# Mutating an antibody Fv against a Nocardiopsis immunity protein

The target is an immunity protein from a contact-dependent growth inhibition system of Nocardiopsis, or possibly one domain of that protein.

Target sequence: MSNIEEKYPTIKKLFITYLHQDWTIDGENLPDLFENLKALQGMSADLIQEINSLLSENYSNEDLDYIFFNRWLAGYEPDEDEGETWHDVLRQIRSISESYSQK

Starting antibody Fv: VH: EVQLQESGPGLVKPSQSLSLTCTVTGYSIALNILWNWLRQLPGNKLEWMGYIQNERSIKYNPSLKRRISITRDTSKNQFFLQLNSVTTEDTATYYCARMERSLSLRIDYWGQGTSVTVSS VL: DIQMTQTTSSLSASLGDRVTISCRASQDIRDGLNWYQQKPDGTVKLLIYYASSLESGVPSRFSGSGSGTDYSLTISNLDQDDIATYFCQQAYSRTATFGGGTKLEIK

In silico complex, binder last:
């Protein structure tokens, strides 16, 4: 928990730089953001690696919410009405990132 | 200076709805901040009820989730609490408050509080 | 649901004293702990956020400490204006929960 910025710098950049309070200026949803923003496409390999590492840990949804929502001020949030968790959001980002990770 | 003021009826009959207004001055409620309702029940029991950030970001205390609604009107710089099907257990002092997100979910500005009694 | 416990419900102390108010969380809250002062007229003011950070305009005789599950508010050089009830609040979860409060009286 305490060193999450050092362990997951690409995930941090994703949330702070692209999934901020005004993220919808760049697209309607996560796939749209990645399609519209080459910087996100270029982060895909690092995102896959970091998400795999993060998901192998024992973080609760509350742990991730504290980090992404409180500390990194995410404007993008899981769809609570559909039962979506932060783990689900990360899995979606990983899946999208896999479609852009060539070679 | 940010100021919050609660307004609404002080007496509500059981089974009816409690409706309160928070009027905010000195800060736009359309900005990225969490606008909260809290209440203090008998015995000093402070209970967080819920917040609205915008129409896509609303959270409620699970204990109230079937009875509570929080909405806003950015043109009036006001946000609202509706609590349905009240009982005498809902007698409390109600506060509206501003909650900052950075580093901690801190409640940095509170209204003065308004007393609401639920009685026949 | 994160439960917050303030085992001391009231304290009596003299002007100029130093008092410590304790707060315990039911789980590690990662320094997500805030302290509030509620005056007798019901008005509430933030004192300390993120366990130890002093809110702007709050006298430096207020300080916060602790980590994990155990946190404390210390008030040095007690003043008449410190007659109040003090609440801790966990802010680790968005479903904020409060301690039961500690009422401070000055004799």
């Amino acid at each position: 928990m305490s060193n999450i910025e050092e362990k997951y710098p690409t995930i941090k950049k994703l949330f702070i730089t692209y999934l901020h309070q005004d993220w919808t200026i760049d697209g309607e949803n996560l796939p749209d953001l990645f399609e519209n923003l080459k910087a996100l496409q270029g982060m895909s390999a690092d995102l896959i690696q970091e998400i795999n590492s993060l998901l192998s840990e024992n973080y609760s949804n509350e742990d991730l919410d504290y980090i992404f929502f409180n500390r990194w001020l995410a404007g993008y949030e899981p769809d609570e009405d559909e039962g979506e968790t932060w783990h689900d959001v990360l899995r979606q980002i990983r899946s999208i990132s896999e479609s852009y990770s060539q070679k | 200076e940010v100021q919050l003021q609660e307004s609404g009826p002080g007496l509500v009959k059981p089974s009816q709805s409690l409706s309160l207004t928070c009027t905010v001055t000195g800060y736009s409620i359309a900005l990225n901040i969490l606008w909260n309702w809290l209440r203090q029940l008998p015995g000093n029991k402070l209970e967080w009820m819920g917040y609205i950030q915008n129409e896509r970001s609303i959270k409620y205390n699970p204990s109230l989730k079937r009875r509570i609604s929080i909405t806003r009107d950015t043109s009036k710089n006001q946000f609202f609490l509706q609590l349905n099907s009240v009982t005498t257990e809902d007698t409390a002092t109600y506060y509206c408050a501003r909650m900052e997100r950075s580093l901690s979910l801190r409640i940095d500005y509170w209204g003065q509080g308004t007393s609401v009694t639920v009685s026949s | 649901d994160i439960q917050m416990t303030q085992t001391t419900s009231s304290l009596s102390a003299s002007l100029g004293d130093r008092v410590t108010i304790s707060c315990r969380a039911s789980q590690d809250i990662r320094d997500g702990l805030n302290w509030y002062q509620q005056k007798p007229d019901g008005t509430v003011k933030l004192l300390i956020y993120y366990a130890s950070s002093l809110e702007s305009g709050v006298p430096s005789r207020f300080s916060g400490s602790g980590s994990g599950t155990d946190y404390s508010l210390t008030i040095s050089n007690l003043d008449q204006d410190d007659i109040a009830t003090y609440f801790c609040q966990q802010a680790y979860s968005r479903t904020a929960t409060f301690g039961g409060g500690t009422k401070l009286e000055i004799k």

The site spans a helix and nearby loops. Target F69 and L73 offer nonpolar surface, while D63, D65, E77 and E80 carry negative charge and R71 a positive one.

Binder residues are labelled VH or VL, and numbering is sequential along each chain. Each variant is built on, and compared with, the best design so far, called the template. All structures and binding changes are computed predictions rather than measurements.

## VH Q53R and VH L103D

VH Q53, in CDR-H2, has no stable target contact, and VH L103, in CDR-H3, only grazes target Y66 and N70. When both mutations enter the starting design, predicted binding improves, and this variant becomes the template.

VH R53 forms a salt bridge with target E77 and hydrogen-bonds to the G75 backbone. The backbones of VH D103 and VH L105 bond to target R71 and N70, respectively. These polar links may explain the gain, though neither mutation can be credited alone.

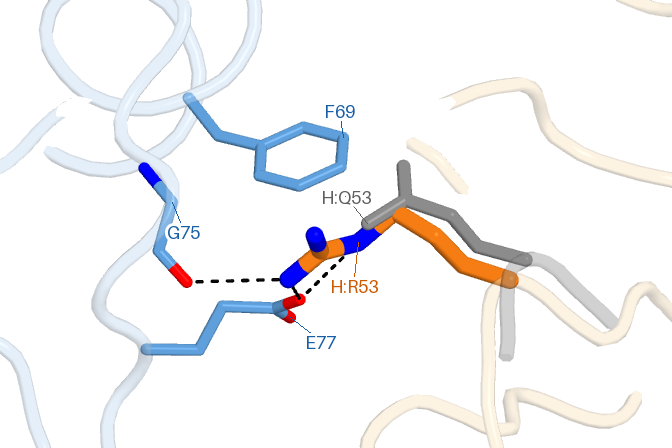
VH Q53R is shown near target F69, G75 and E77, with the old side chain gray, the new one orange and target residues blue. These views use one predicted model apiece and draw its polar contacts as dashes; the text counts only contacts that most of the models share.

## VH R101H and VL R94I

VH R101, in CDR-H3, lies against target F69 and L73 and hydrogen-bonds to the F69 and A74 backbone. VL R94, in CDR-L3, also touches F69 and forms salt bridges with target D65 and E77. With both mutations in place, modelled engagement is far worse.

No reliable bound arrangement emerges. Histidine lacks arginine's reach and isoleucine its charge, so either loss could be responsible.

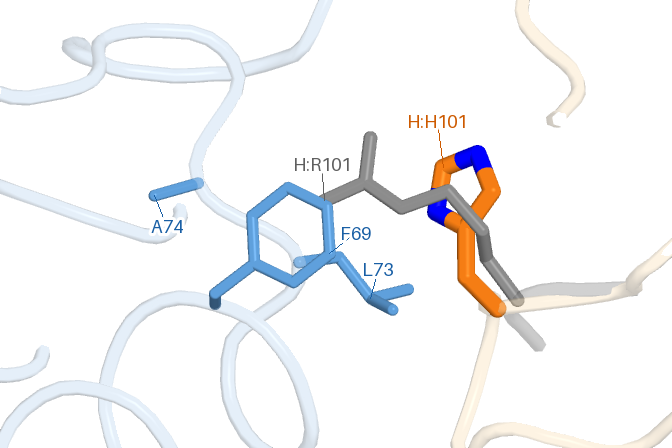
VH R101H is laid onto the template's pose beside target F69, L73 and A74.

## VH N32K and VH R53E

VH N32, in CDR-H1, touches and hydrogen-bonds to target Q21, while VH R53 engages target G75 and E77. The predicted call for this pair is about the same binding, so the template stays.

VH K32 bonds to the Q21 backbone. VH E53 puts a like charge beside E77, which loses its bond to VH S57. The contacts do not explain this tolerance, which suggests that the VH R53 salt bridge is dispensable here.

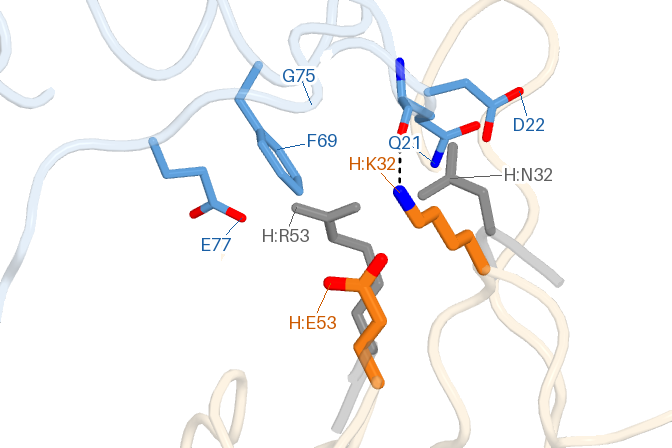
VH N32K and VH R53E appear with target Q21, D22, F69, G75 and E77.

## VH Y51F and VH L105G

VH Y51, in CDR-H2, brushes target F69 and E77. VH L105, in CDR-H3, rests on target F69 and N70, and its backbone bonds to N70. In the prediction, these mutations render the binder far less sticky.

VH F51 settles against F69, but VH G105 loses touch with the target, and the VH D103 backbone releases target R71. Glycine may leave a gap and loosen the loop, although the missing tyrosine hydroxyl could also matter.

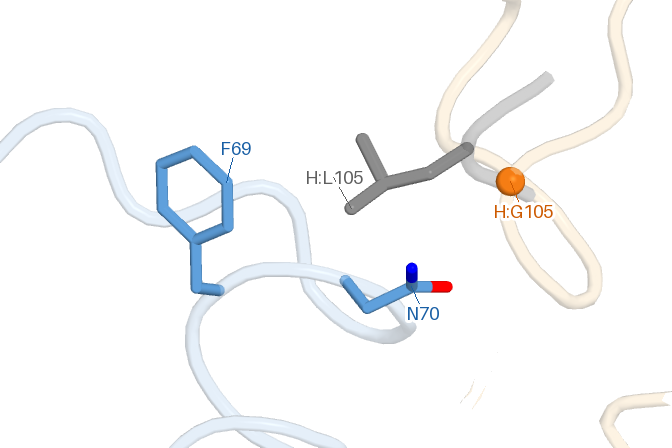
VH L105G is shown beside target F69 and N70.

## VH S102D and VL R94I

VH S102, in CDR-H3, scarcely reaches target L73, whereas VL R94 links target D65 and E77 beside F69. Within the binder, these changes sharply decrease predicted affinity.

The complex cannot be modelled with confidence. VL R94I is a plausible cause, since isoleucine cannot pair with acidic residues, but the added aspartate may contribute.

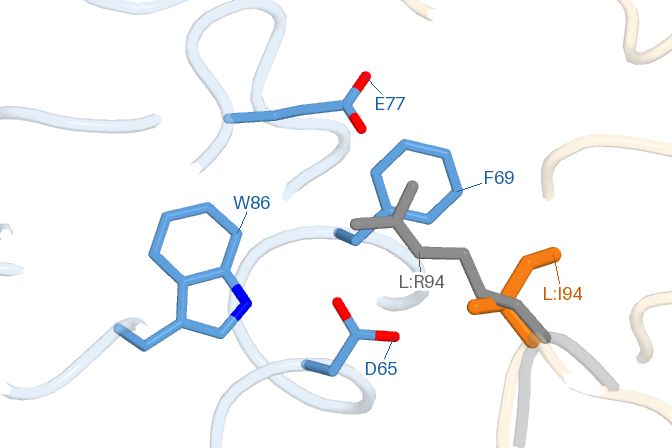
VL R94I appears among target D65, F69, E77 and W86.

## VH R101K and VH L105P

VH R101 contacts target F69, L73 and A74, while VH L105 covers F69 and N70. When these mutations are applied, binding is expected to weaken.

VH K101 keeps the packing and the F69 backbone bond but loses A74. VH P105 retains only its packing against N70. Both losses make chemical sense: lysine lacks arginine's broad hydrogen-bonding head, and proline has no backbone NH.

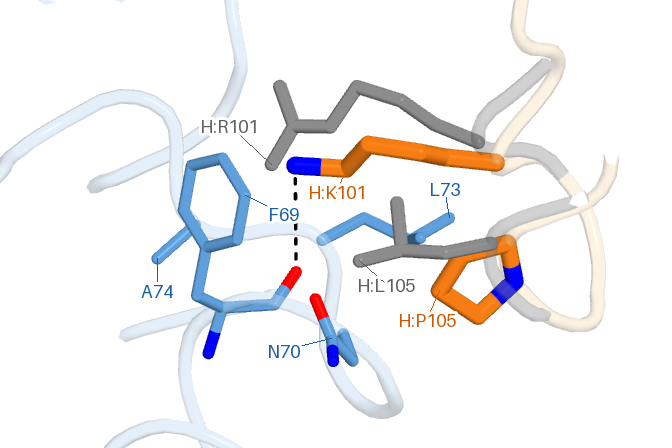
VH R101K and VH L105P are shown with target F69, N70, L73 and A74.

## VH S104D

VH S104, in CDR-H3, makes only glancing contact with target N70. When aspartate is introduced, predicted binding is essentially unchanged, and the template is kept.

VH D104 is equally peripheral. Nearby, the VH R101 backbone gains a bond to N70 while VH L105 loses its hold there, and the VH D103 backbone trades target R71 for Y66. These exchanges may roughly cancel.

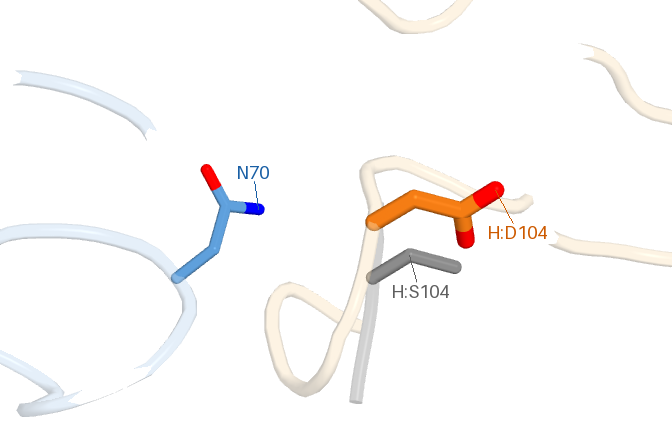
VH S104D is shown near target N70, with the template laid onto the variant's pose.

## VH N32R, VH R101I and VH D103G

VH N32 bonds to target Q21, VH R101 to the target backbone at F69 and A74, and the VH D103 backbone to target R71. With all three mutations in place, the target is predicted to be engaged less well.

VH R32 touches Q21 without bonding, VH I101 contacts only target L73, and VH G103 preserves the backbone link. Isoleucine's inability to form side-chain hydrogen bonds probably contributes to the decline.

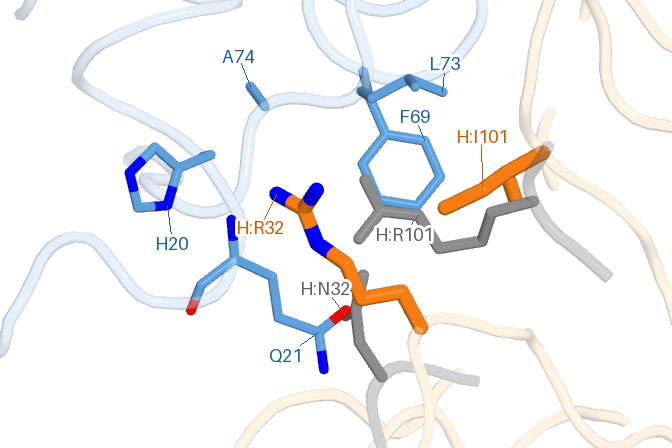
VH R101I and VH N32R appear with target H20, Q21, F69, L73 and A74.

## VH R53Q and VL R30K

VH R53 engages target G75 and E77, and VL R30, in CDR-L1, bonds through its backbone to target Y66. The computed call for this pair is worse binding.

VH Q53 merely skims target Q21, while VL K30 keeps its backbone bond and leans on Y66. The lost arginine contacts may matter, but VH R53E is tolerated alongside VH N32K, so the cause is uncertain.

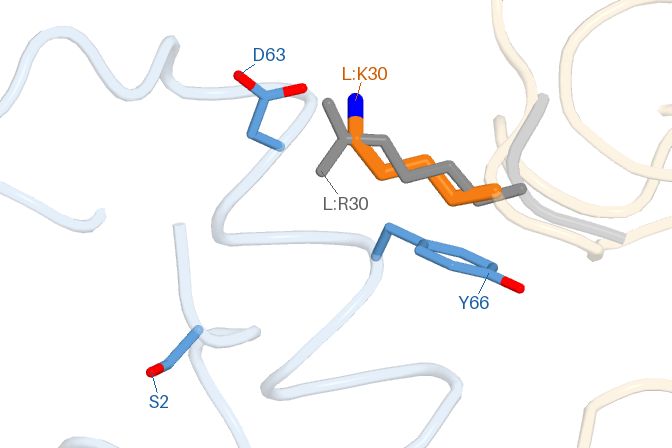
VL R30K is shown with target S2, D63 and Y66.

## VL Y50N

VL Y50, in CDR-L2, lies against target R71 and hydrogen-bonds to it. The mutation is predicted to render the binder stickier, and this variant becomes the template.

VL N50 makes no lasting contact itself. VH R53 gains a bond to target Q21, and the VH R101 and VH D103 backbones gain bonds to target N70 and Y66, respectively, while some other CDR-H3 contacts disappear. Removing the ring may let the interface settle differently, but similar loop changes bring no gain with VH S104D, so the explanation is incomplete.

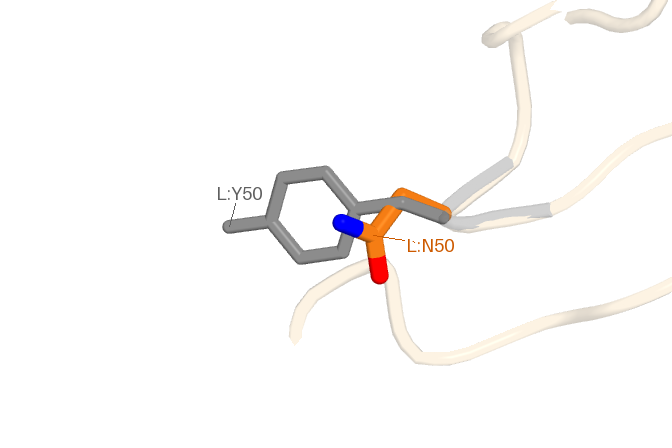
VL Y50N is shown with the template laid onto the variant's pose and no target residue near enough to draw.

## VH S102R, VL R30K and VL Y92S

VH S102 grazes target N70 and L73, and VL R30 now pairs with target D63. VL Y92, in CDR-L3, bonds to target S60 and D63 and rests on E62. Together, these changes increase predicted affinity, and all three enter the template.

VH R102 lies against L73, VL K30 keeps the salt bridge, and VL S92 has no stable contact. Arginine's long aliphatic stem may cover L73 better than serine does, though the individual effects are unresolved.

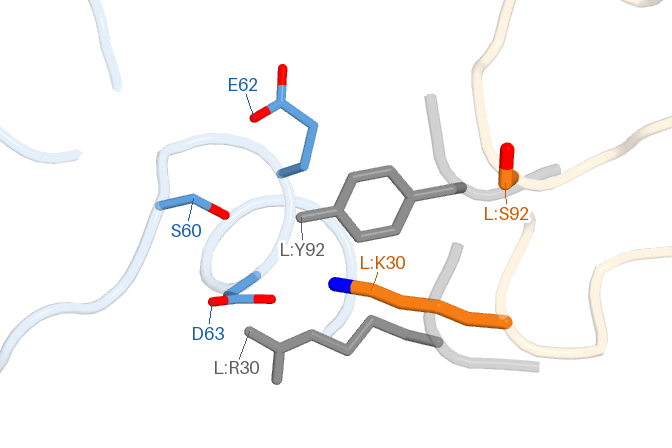
VL Y92S and VL R30K appear beside target S60, E62 and D63.

## VH R53Q and VH D103L

VH R53 engages target Q21, G75 and E77. VH D103 now forms a salt bridge with target R71, and its backbone bonds to Y66 and N70. When both revert to their starting residues, binding is expected to weaken greatly.

VH Q53 bonds to the target A74 backbone, VH L103 only brushes Y66, and VL K30 parts from target D63. The loss of charge pairing and backbone bonds probably underlies the drop.

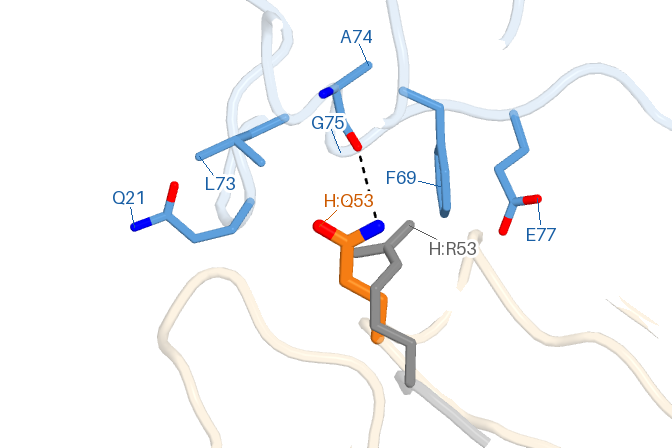
VH R53Q is shown with target Q21, F69, L73, A74, G75 and E77.

## VH R102Q and VH D103E

VH R102 covers target L73, and VH D103 holds target Y66, N70 and R71. When these mutations are introduced, predicted binding weakens.

Both new residues preserve those contacts, while target Q21 exchanges a bond with VH R53 for one with the VH N32 backbone. The contacts offer no clear explanation.

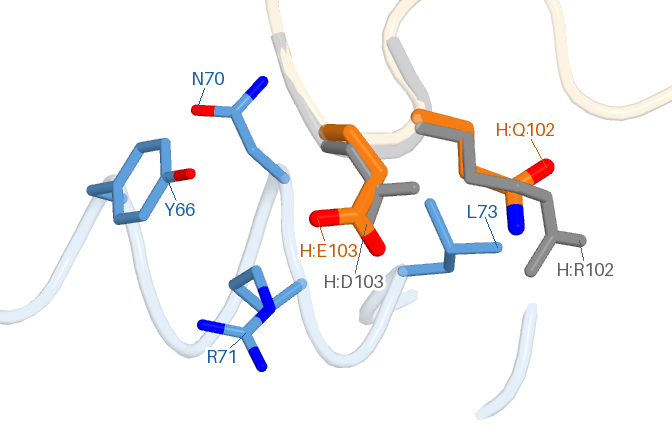
VH D103E and VH R102Q appear with target Y66, N70, R71 and L73.

## VH S57H and VL R94M

VH S57, in CDR-H2, hydrogen-bonds to target E77, and VL R94 pairs with both E77 and D65. With these mutations in place, modelled engagement is far worse.

The binder's placement becomes uncertain. Methionine is long but uncharged, suggesting that shape alone may not replace VL R94, although histidine could also crowd E77.

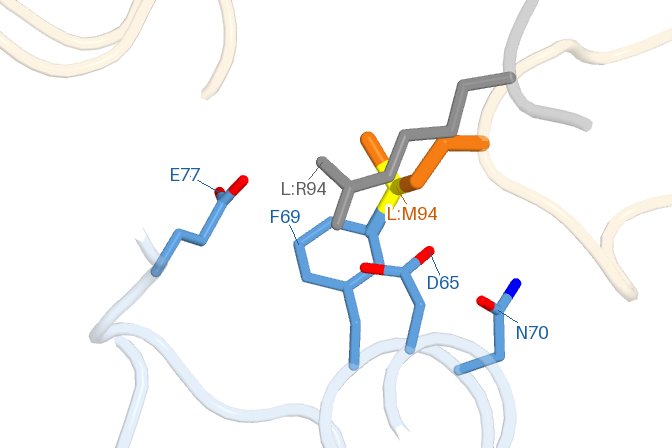
VL R94M is shown among target D65, F69, N70 and E77.

## VH S57K and VL R94S

VH S57 and VL R94 share target E77, and the arginine also contacts D65 and F69. The predicted call here is far worse binding.

No dependable complex results. A positive charge at VH 57 apparently cannot stand in for the one removed from VL 94, and the lysine may itself fit poorly.

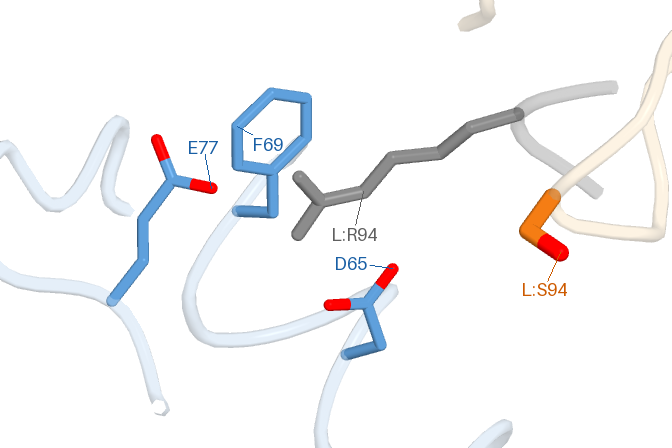
VL R94S is laid onto the template's pose beside target D65, F69 and E77.

## VH R101G

VH R101 lies across target F69 and L73, bonds to the F69 and A74 backbone, and reaches N70 through its own backbone. Glycine renders the binder far less sticky in the prediction.

No trustworthy arrangement remains. This single mutation isolates the importance of VH R101, which probably anchors the loop by combining packing with hydrogen bonding.

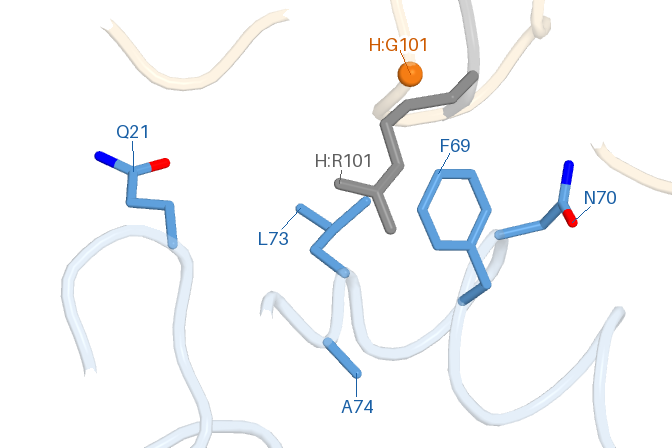
VH R101G appears with target Q21, F69, N70, L73 and A74.

## VH R101K and VH S104G

VH R101 contacts target F69, N70, L73 and A74, while VH S104 only skims N70. These changes greatly decrease the binder's computed affinity.

VH K101 keeps the packing and the A74 bond but loses the F69 and N70 bonds. The binder shifts, separating VH L34 from F69 and VH R56 from target T24. Lysine may anchor the loop less precisely, and glycine may add flexibility.

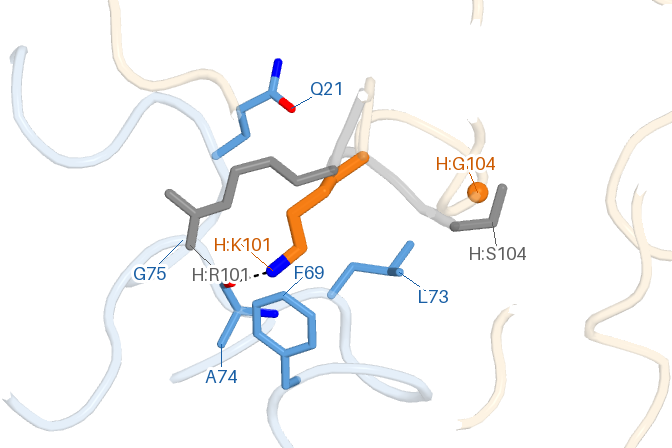
VH R101K and VH S104G are shown with target Q21, F69, L73, A74 and G75, with the template laid onto the variant's pose.

## The final design and what the target favors

The best design carries VH Q53R, S102R and L103D with VL R30K, Y50N and Y92S. It is predicted to bind far better than the starting Fv, and its interface is modelled with confidence.

Final sequence: VH: EVQLQESGPGLVKPSQSLSLTCTVTGYSIALNILWNWLRQLPGNKLEWMGYIRNERSIKYNPSLKRRISITRDTSKNQFFLQLNSVTTEDTATYYCARMERRDSLRIDYWGQGTSVTVSS VL: DIQMTQTTSSLSASLGDRVTISCRASQDIKDGLNWYQQKPDGTVKLLIYNASSLESGVPSRFSGSGSGTDYSLTISNLDQDDIATYFCQQASSRTATFGGGTKLEIK

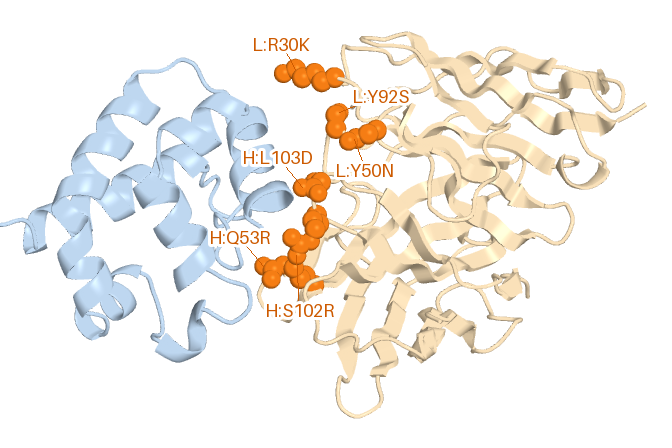
The final complex shows the target in pale blue and the binder in pale orange, with side chains that differ from the start as orange spheres.

The predictions favor arginine at VH 101, where it covers target F69 and L73 while bonding to the target backbone. They also favor arginine at VL 94, between target D65 and E77. Every variant replacing either fares worse, although VL 94 is never changed alone.

Around this core, the preferred design is largely basic. VH R53, VH K59, framework residue VH K65 and VL K30 meet target E77, E80, D81 and D63, respectively, while acidic VH D103 meets target R71. VH R53 and VH D103 are supported as a pair, and VH R102 as part of a group. The predictions also favor keeping leucine at VH 105 and serine at VH 57, again on the evidence of combined mutations.

Some contacts can be spared: asparagine is preferred to tyrosine at VL 50, and the best design also does without the ring at VL 92. What the predictions discourage is shortening or neutralizing the central arginines, or placing glycine or proline at the CDR-H3 positions tried. Even conservative exchanges, such as lysine at VH 101 or glutamate at VH 103, appear only in variants predicted to bind more weakly.